# Side-chain replacements in a nanobody against a MerR family regulator

The target is a MerR family transcriptional regulator from Micromonospora.

Target sequence: MNRDAYVPRRVAAAAVGVTTTTFNHWQERGWVTPDGQRRTLTTRPNKRRRGHLEYLLGDVLDAARDTKLNPRNPGRQTRILITV

Starting nanobody, numbered sequentially along the chain: DVQLVESGGGLVQPGGSLRLSCAASGRTFDAGIMGWFRQAPGKAREFVVAILLGYALHDAVSLEGRFTISRDNAKNTVYLQINSLRPEDTAVYYCASNRRFNLLRFTNLALVDYWGQGTLVTVSS

The two are predicted to dock like this:
């Protein structure tokens, strides 16, 4: 896989089959690897669309892999209640 | 309901070039990803390159730079230009298509939605 390619957001999200909301989360806050490290997407300016970014495909692929293998950070989830 | 027909294979000398074509018929607007795989004699079928929203996504190793994918939406046709052909490029080349935008899914042979019949490329010494 050409992990060194830079692609726009729409292509990045489509490449790994995630929603724009999920991709925006990776872009804004990063994600957590299975070993507990926080990572962020590498970006560069889009030469053809001023004010837009491109994303390193390798990082996008890693984010998709890592979030599937590692339980996502629980947001404000309802806590599991112990039933009697 | 999608048919993929490859053409352009043949016998070439090392260092030569070929252009493969894959004509899609049926519901071509539903094809999220189109691309090429190849199967050398006695080997497993392997991913070569895909085109996704106008972007070429391919194996970054030795194939980059020699293989160029393009798509003509008016003709529902995908092309693979192969330059600097080597004997190890000898294989049956298969066109493939998935309806959904998911490259990770597409590179898994078991998850490909549609296959062509294949076109043979032979690079003779």
């Amino acid at each position: 896989m050409n992990r060194d390619a830079y692609v726009p957001r729409r292509v990045a999200a489509a490449a790994v089959g995630v929603t724009t909301t999920t991709f925006n989360h990776w872009q804004e806050r990063g994600w957590v690897t299975p070993d507990g490290q926080r990572r962020t997407l590498t970006t560069r300016p889009n030469k053809r669309r001023r004010g837009h970014l491109e994303y390193l495909l390798g990082d996008v692929l890693d984010a998709a892999r890592d979030t599937k293998l590692n339980p996502r950070n629980p947001g404000r989830q309802t806590r599991i209640l112990i039933t009697v | 309901d999608v048919q993929l027909v490859e053409s352009g294979g043949g016998l070439v000398q090392p260092g030569g070039s070929l252009r493969l074509s894959c004509a899609a018929s049926g519901r071509t607007f539903d094809a999220g990803i189109m691309g090429w795989f190849r199967q050398a004699p006695g080997k497993a079928r392997e991913f070569v390159v895909a085109i996704l929203l106008g972007y070429a996504l391919h194996d970054a190793v030795s194939l980059e730079g020699r293989f160029t994918i393009s798509r003509d939406n008016a003709k529902n046709t995908v092309y693979l230009q192969i330059n600097s052909l080597r004997p190890e490029d000898t294989a049956v080349y298969y066109c493939a298509s998935n309806r959904r935008f998911n490259l990770l899914r597409f590179t898994n042979l078991a998850l490909v939605d549609y296959w062509g019949q294949g076109t043979l490329v032979t690079v003779s010494s």

All structures and binding effects here are computed, and only experiments could confirm them.

## CDR2 around the target's Val11

What happens when the binder's CDR2 takes two replacements, leucine 53 to valine and tyrosine 55 to leucine?

Predicted affinity falls sharply. In the parent sequence, here the starting nanobody, Leu53 rests against the target's Arg10 and Val11, while Tyr55 covers Val7, Pro8 and Val11. The variant cannot be placed reliably on the target. Both new side chains are smaller and may leave this patch poorly covered, though their effects cannot be separated.

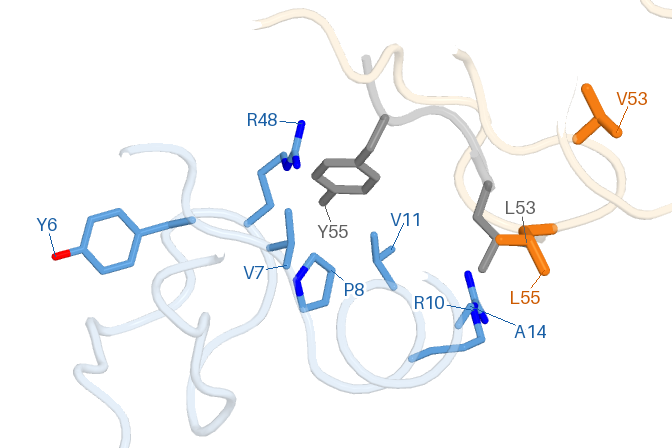
Leucine 53 to valine and tyrosine 55 to leucine, overlaid on the parent's pose near Val7, Pro8, Arg10 and Val11, with old side chains gray, new ones orange and target residues blue. These views use one predicted model apiece and draw its polar contacts as dashes; a bond that most other predictions lack is treated as absent in the text.

How does the binder fare with tyrosine 55 to arginine and, in CDR3, phenylalanine 101 to arginine?

The pair is predicted to weaken binding. Arg55 still meets the target's Val7 and Val11 and adds a hydrogen bond to the Tyr6 backbone, but loses Pro8. Arg101 touches the target's Ala14 as phenylalanine did. The binder's Ala56 and His58 also lose some of their hold on the target's Asn2, so the new bond may not repay what is given up.

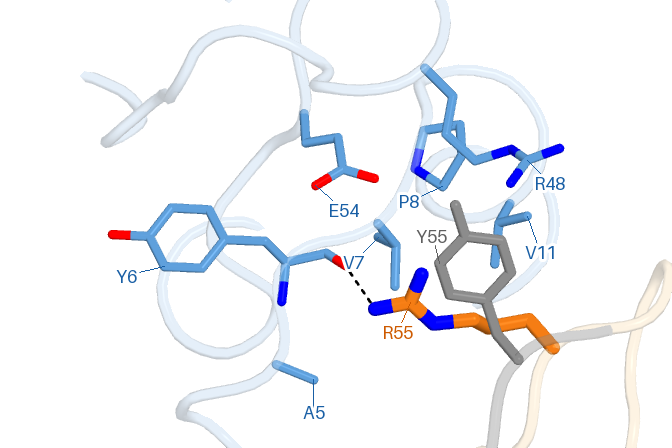
Tyrosine 55 to arginine, beside the target's Tyr6, Val7, Pro8 and Val11.

What does leucine 57 to phenylalanine do in the binder's CDR2?

This variant comes out ahead in the prediction and becomes the parent sequence. The leucine only grazes the target's Asn2 and Leu57, whereas the ring settles against the target's Met1, Val11 and Leu57. Filling this hydrophobic space probably outweighs the contact lost between the binder's Leu52 and the target's Ala15.

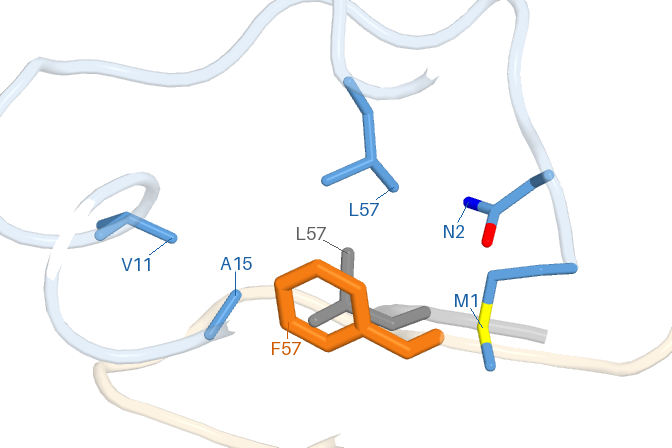
Leucine 57 to phenylalanine, among the target's Met1, Asn2, Val11 and Leu57.

What if the binder combines leucine 53 to isoleucine with phenylalanine 57 to leucine?

The combination is predicted to be very harmful, and no dependable complex emerges. Restoring leucine removes the ring from the target's Met1, Val11 and Leu57, but the starting nanobody has that leucine and still docks. Ile53 is the only difference from the start, which suggests that branching next to the backbone fits poorly against the target's Arg10 and Val11.

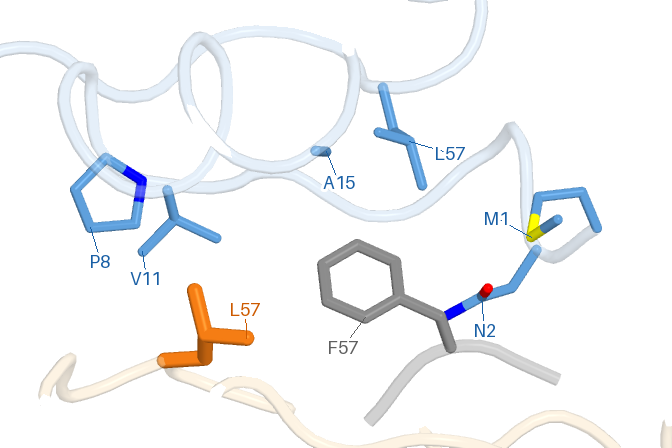
Phenylalanine 57 to leucine, overlaid on the parent's pose near the target's Met1, Val11 and Leu57.

## The target's helix end, Ala14 to Gly17

What is the effect of leucine 104 to serine in the binder's CDR3?

Predicted affinity falls. Leu104 lies against the target's Val16 and Leu61, while serine only brushes Ala15 and Val16. A small polar side chain probably covers too little of this hydrophobic surface.

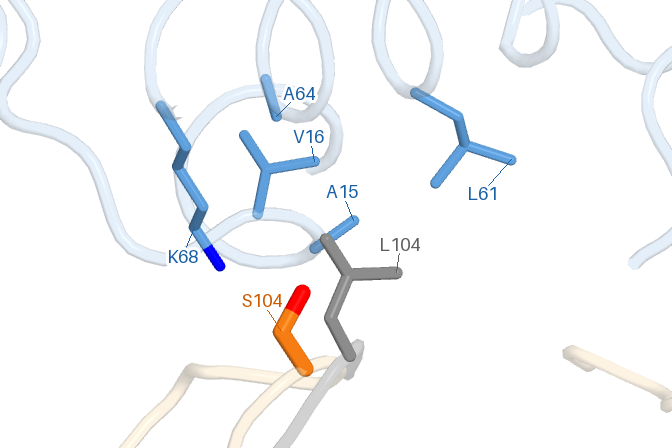
Leucine 104 to serine, near the target's Ala15, Val16 and Leu61.

How does the binder respond to leucine 52 to aspartate in CDR2 with leucine 111 to isoleucine in CDR3?

The variant comes out far behind in the prediction, with no trustworthy placement. In the parent sequence, Leu52 touches the target's Ala14, and Leu111 has no lasting target contact. A charge against alanine's methyl group is the likelier problem, although an indirect effect of Ile111 on the loop cannot be excluded.

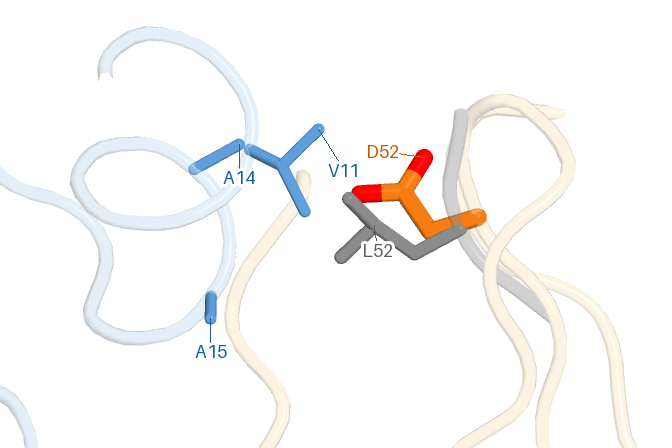
Leucine 52 to aspartate, overlaid on the parent's pose near the target's Val11, Ala14 and Ala15.

What follows from histidine 58 to glycine in the binder's CDR2 and asparagine 102 to serine in CDR3?

Together they are predicted to weaken binding. Gly58 keeps the backbone hydrogen bonds to the target's Asn2 but has no side chain to lean on it. Asn102 bonds backbone to backbone with the target's Ala14 and touches Gly17, whereas Ser102 only skims Ala14 and Ala15. Either loss could matter, and a new contact between the binder's Arg100 and the target's Thr83 apparently does not compensate.

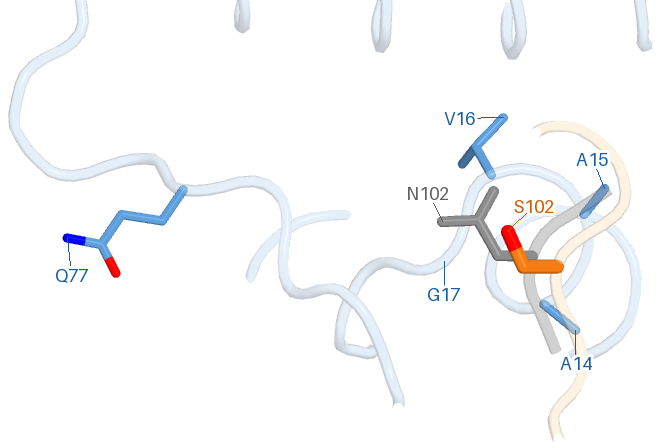
Asparagine 102 to serine, alongside the target's Ala14, Ala15 and Gly17.

Where do leucine 52 to methionine and leucine 104 to valine leave the binder?

Predicted affinity rises, and both replacements enter the parent sequence. Met52 reaches the target's Ala14 and Ala15, where leucine reached only Ala14, perhaps because its flexible chain follows the helix more closely. Val104 gives up the target's Leu61, keeps Val16 and gains a backbone hydrogen bond with Ala15. This variant alone cannot divide the credit.

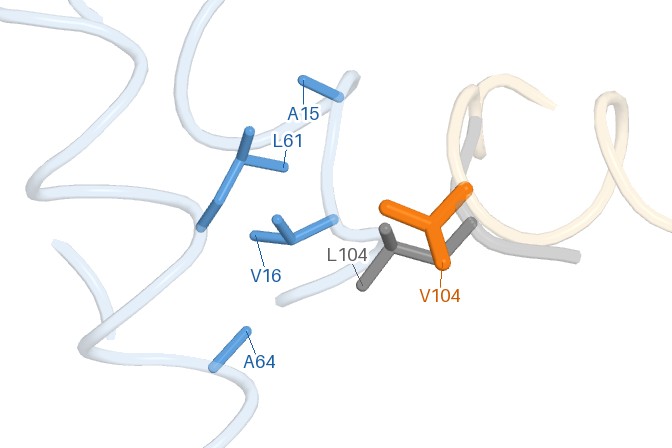
Leucine 104 to valine, near the target's Ala15, Val16 and Leu61.

What happens with the binder's valine 104 to leucine on its own?

The replacement is predicted to be harmless but no real help, so valine stays. Leucine regains the target's Leu61 while keeping Val16 and the backbone bond to Ala15. That bond therefore does not require valine, and Met52 looks like the main source of the preceding gain.

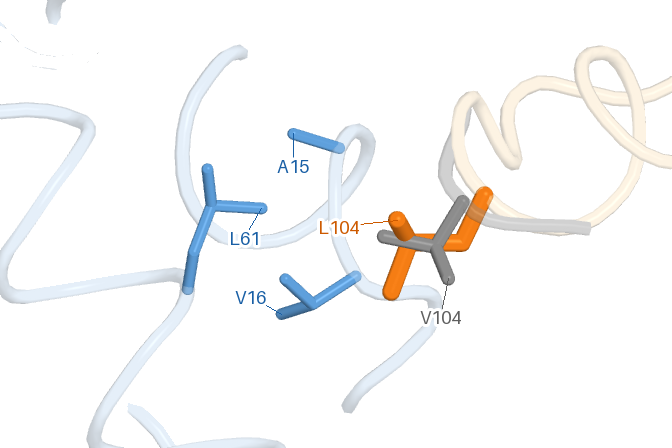
Valine 104 to leucine, facing the target's Ala15, Val16 and Leu61.

## CDR2 between the target's helix and N terminus

How do methionine 52 to leucine and histidine 58 to tyrosine affect the binder?

This variant comes out behind in the prediction. Leu52 touches the target's Ala14 and Ala15 just as methionine does. Tyr58 keeps the backbone bonds to the target's Asn2 and adds another to Met1, and the binder's Phe57 picks up the target's Val7. The contacts do not explain the decline, though it is consistent with a preference for Met52.

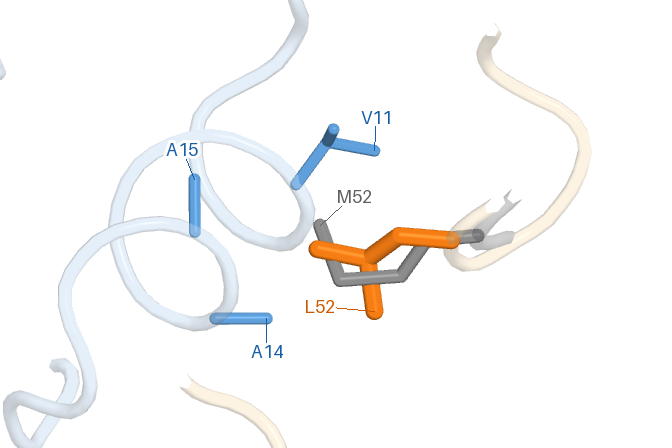
Methionine 52 to leucine, next to the target's Val11, Ala14 and Ala15.

What comes of pairing the binder's leucine 53 to valine with aspartate 59 to glutamate?

The pair is predicted to weaken binding severely, and the variant finds no convincing position. In the parent sequence, Leu53 meets the target's Arg10 and Val11, and Asp59 bonds backbone to backbone with Met1. Glutamate could in principle keep such a bond, so suspicion falls on the shorter valine, without proof.

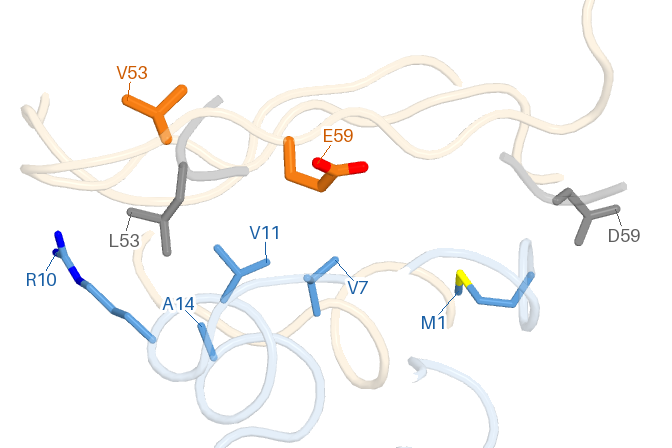
Leucine 53 to valine and aspartate 59 to glutamate, overlaid on the parent's pose near the target's Met1, Arg10 and Val11.

What does phenylalanine 57 to tyrosine do for the binder?

Predicted affinity falls steeply. Both rings touch the target's Leu57, so the contacts offer no explanation. The only chemical difference is a hydroxyl group, which may be costly to bury in hydrophobic surroundings without a hydrogen-bond partner.

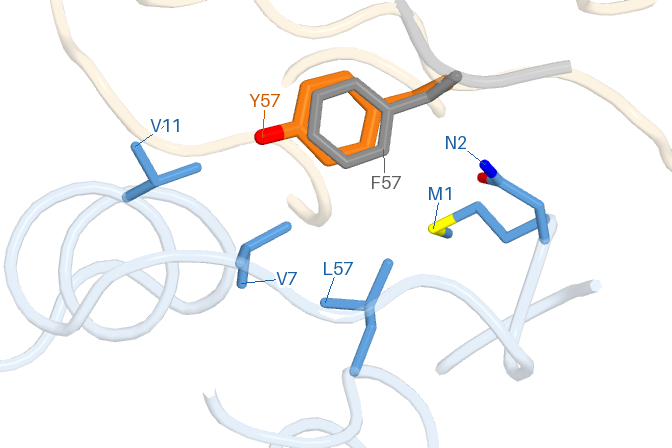
Phenylalanine 57 to tyrosine, near the target's Met1, Val11 and Leu57.

And how does the binder do with leucine 53 to threonine plus phenylalanine 57 to arginine?

It comes out far behind in the prediction, and its docking is too uncertain to interpret. The variant exchanges hydrophobic side chains that meet the target's Arg10, Val11 and Leu57 for a short polar one and a charged one. Either could be responsible, given the earlier results at both positions.

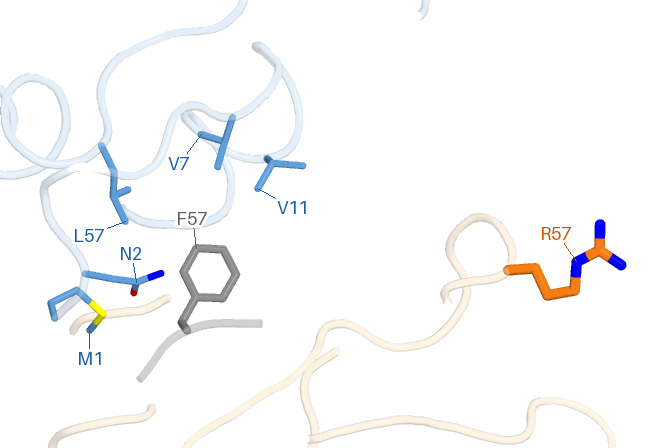
Phenylalanine 57 to arginine, overlaid on the parent's pose near the target's Met1, Val11 and Leu57.

## CDR3 and the contacts with the target's Asn2

What is the result of phenylalanine 101 to leucine with leucine 103 to tryptophan in the binder's CDR3?

These replacements are predicted to be harmful. Phe101 rests on the target's Ala14, while leucine makes only glancing contacts. Trp103 keeps the target's Ala15 and adds Leu61 and a backbone bond to Ala14, but loses Met1. The binder's Ala56 and His58 also lose backbone bonds to the target's Asn2, so the bulky ring may be unsettling the target's N terminus.

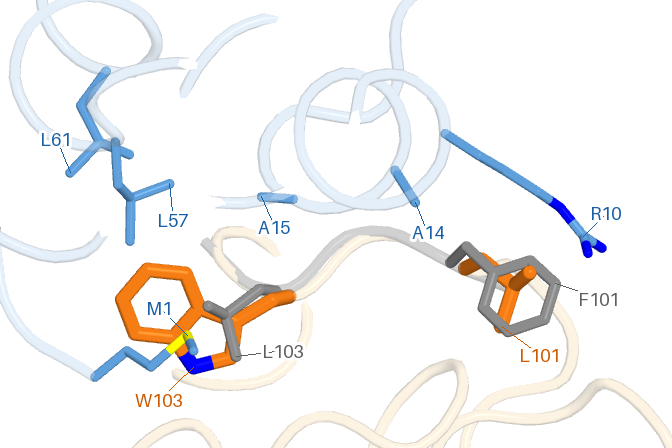
Phenylalanine 101 to leucine and leucine 103 to tryptophan, around the target's Met1, Ala14, Ala15 and Leu61.

How does the binder take histidine 58 to aspartate together with asparagine 102 to tyrosine?

Predicted affinity is about level, and the parent sequence is kept. Asp58 preserves the backbone bonds to the target's Asn2. Tyr102 loses the bond to the target's Ala14 but touches Val16 as well as Gly17. The binder's Phe57 and Ala60 gain contacts with the target's Met1 and Asn2 respectively, while Phe101 leaves Ala14. Gains and losses may simply cancel.

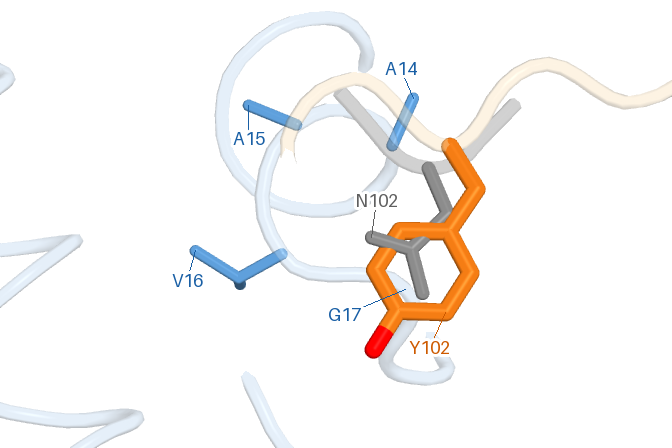
Asparagine 102 to tyrosine, beside the target's Ala14, Val16 and Gly17.

What about the binder's histidine 58 to isoleucine with valine 104 to phenylalanine?

Predicted affinity drops a long way, and the binder shifts on the target. Ile58 abandons the target's Asn2 for Arg79 and Leu81. Phe104 keeps the target's Val16 and reaches Asn70 but loses the backbone bond to Ala15. The binder's Ala56, Phe57 and Phe101 lose their usual partners too. One or both new side chains may fit the original arrangement poorly.

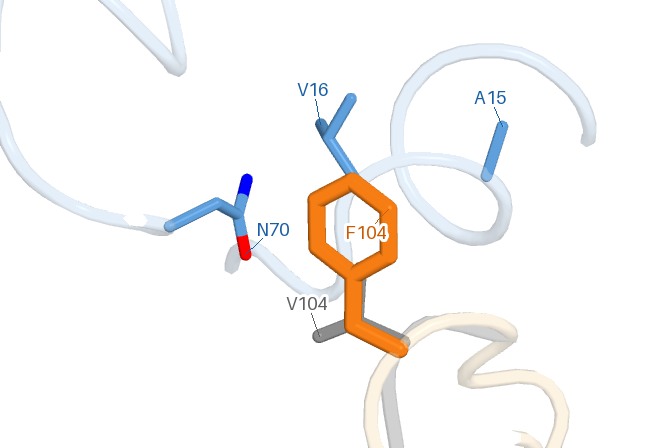
Valine 104 to phenylalanine, with the parent overlaid on the variant's pose near the target's Ala15, Val16 and Asn70.

What happens to the binder with tyrosine 55 to glutamine and asparagine 102 to aspartate?

The variant is predicted to weaken binding greatly. Gln55 retains only the target's Val7, letting go of Pro8 and Val11, and the neighboring Ala56 loses its bond to the target's Asn2. Asp102 keeps asparagine's contacts with the target's Ala14 and Gly17. Losing the ring is the more visible cause, though the added charge could contribute.

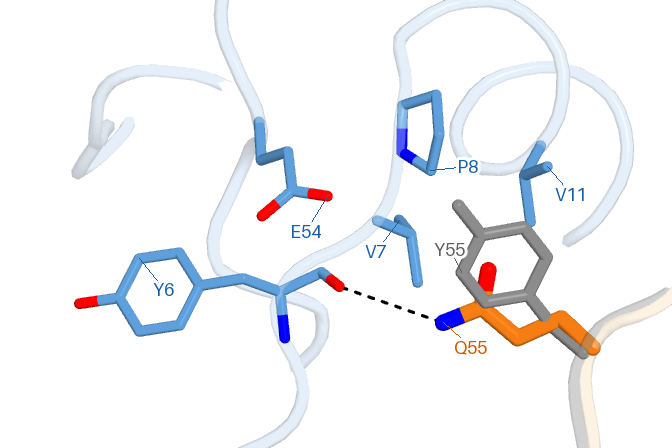
Tyrosine 55 to glutamine, near the target's Val7, Pro8 and Val11.

What do alanine 56 to leucine and phenylalanine 101 to asparagine do in the binder?

They are predicted to strengthen binding, and both are kept. Leu56 makes the same backbone bond to the target's Asn2 as alanine. Asn101 only just reaches the target's Ala14, and the binder's Asn102 loses Gly17. The contacts do not account for the gain or assign it to either replacement, but they suggest the ring at 101 is dispensable.

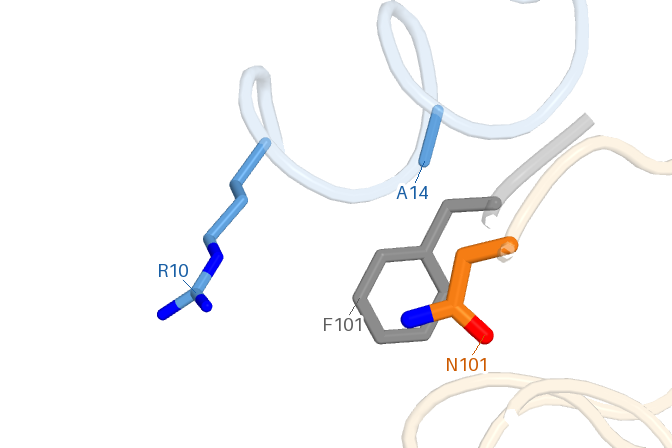
Phenylalanine 101 to asparagine, near the target's Arg10 and Ala14.

## The interface as a whole

That last variant is the best overall, far ahead of the start in the prediction and with a confidently modelled interface. It carries Met52, Leu56, Phe57, Asn101 and Val104.

Final nanobody: DVQLVESGGGLVQPGGSLRLSCAASGRTFDAGIMGWFRQAPGKAREFVVAIMLGYLFHDAVSLEGRFTISRDNAKNTVYLQINSLRPEDTAVYYCASNRRNNLVRFTNLALVDYWGQGTLVTVSS

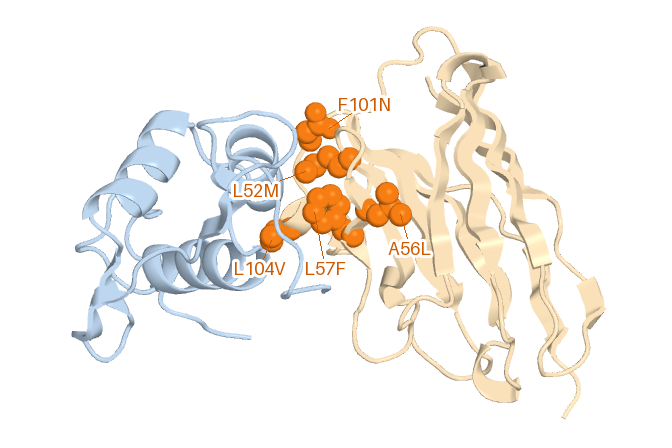
The final complex, with the target pale blue, the binder pale orange and side chains that differ from the start as orange spheres.

What does this target want from a binder?

The predictions favor close hydrophobic cover from CDR2: methionine at 52 over the target's Ala14 and Ala15, leucine at 53 against Val11, tyrosine at 55 across Val7, Pro8 and Val11, and phenylalanine at 57 against the target's Leu57. In CDR3 they favor leucine at 103 against the target's Met1 and Ala15, and valine or leucine at 104 against Val16. Backbone hydrogen bonds complete the interface, from binder positions 56 and 58 to the target's Asn2 and from 103 and 104 to Ala15. Positions 101 and 102 appear more tolerant.

The clearest things to avoid are isoleucine at 53, tyrosine at 57 and serine at 104. On weaker evidence from paired replacements, the predictions also disfavor valine or threonine at 53, a charge at 52 or 57, losing the ring at 55, and large aromatic side chains at 103 or 104.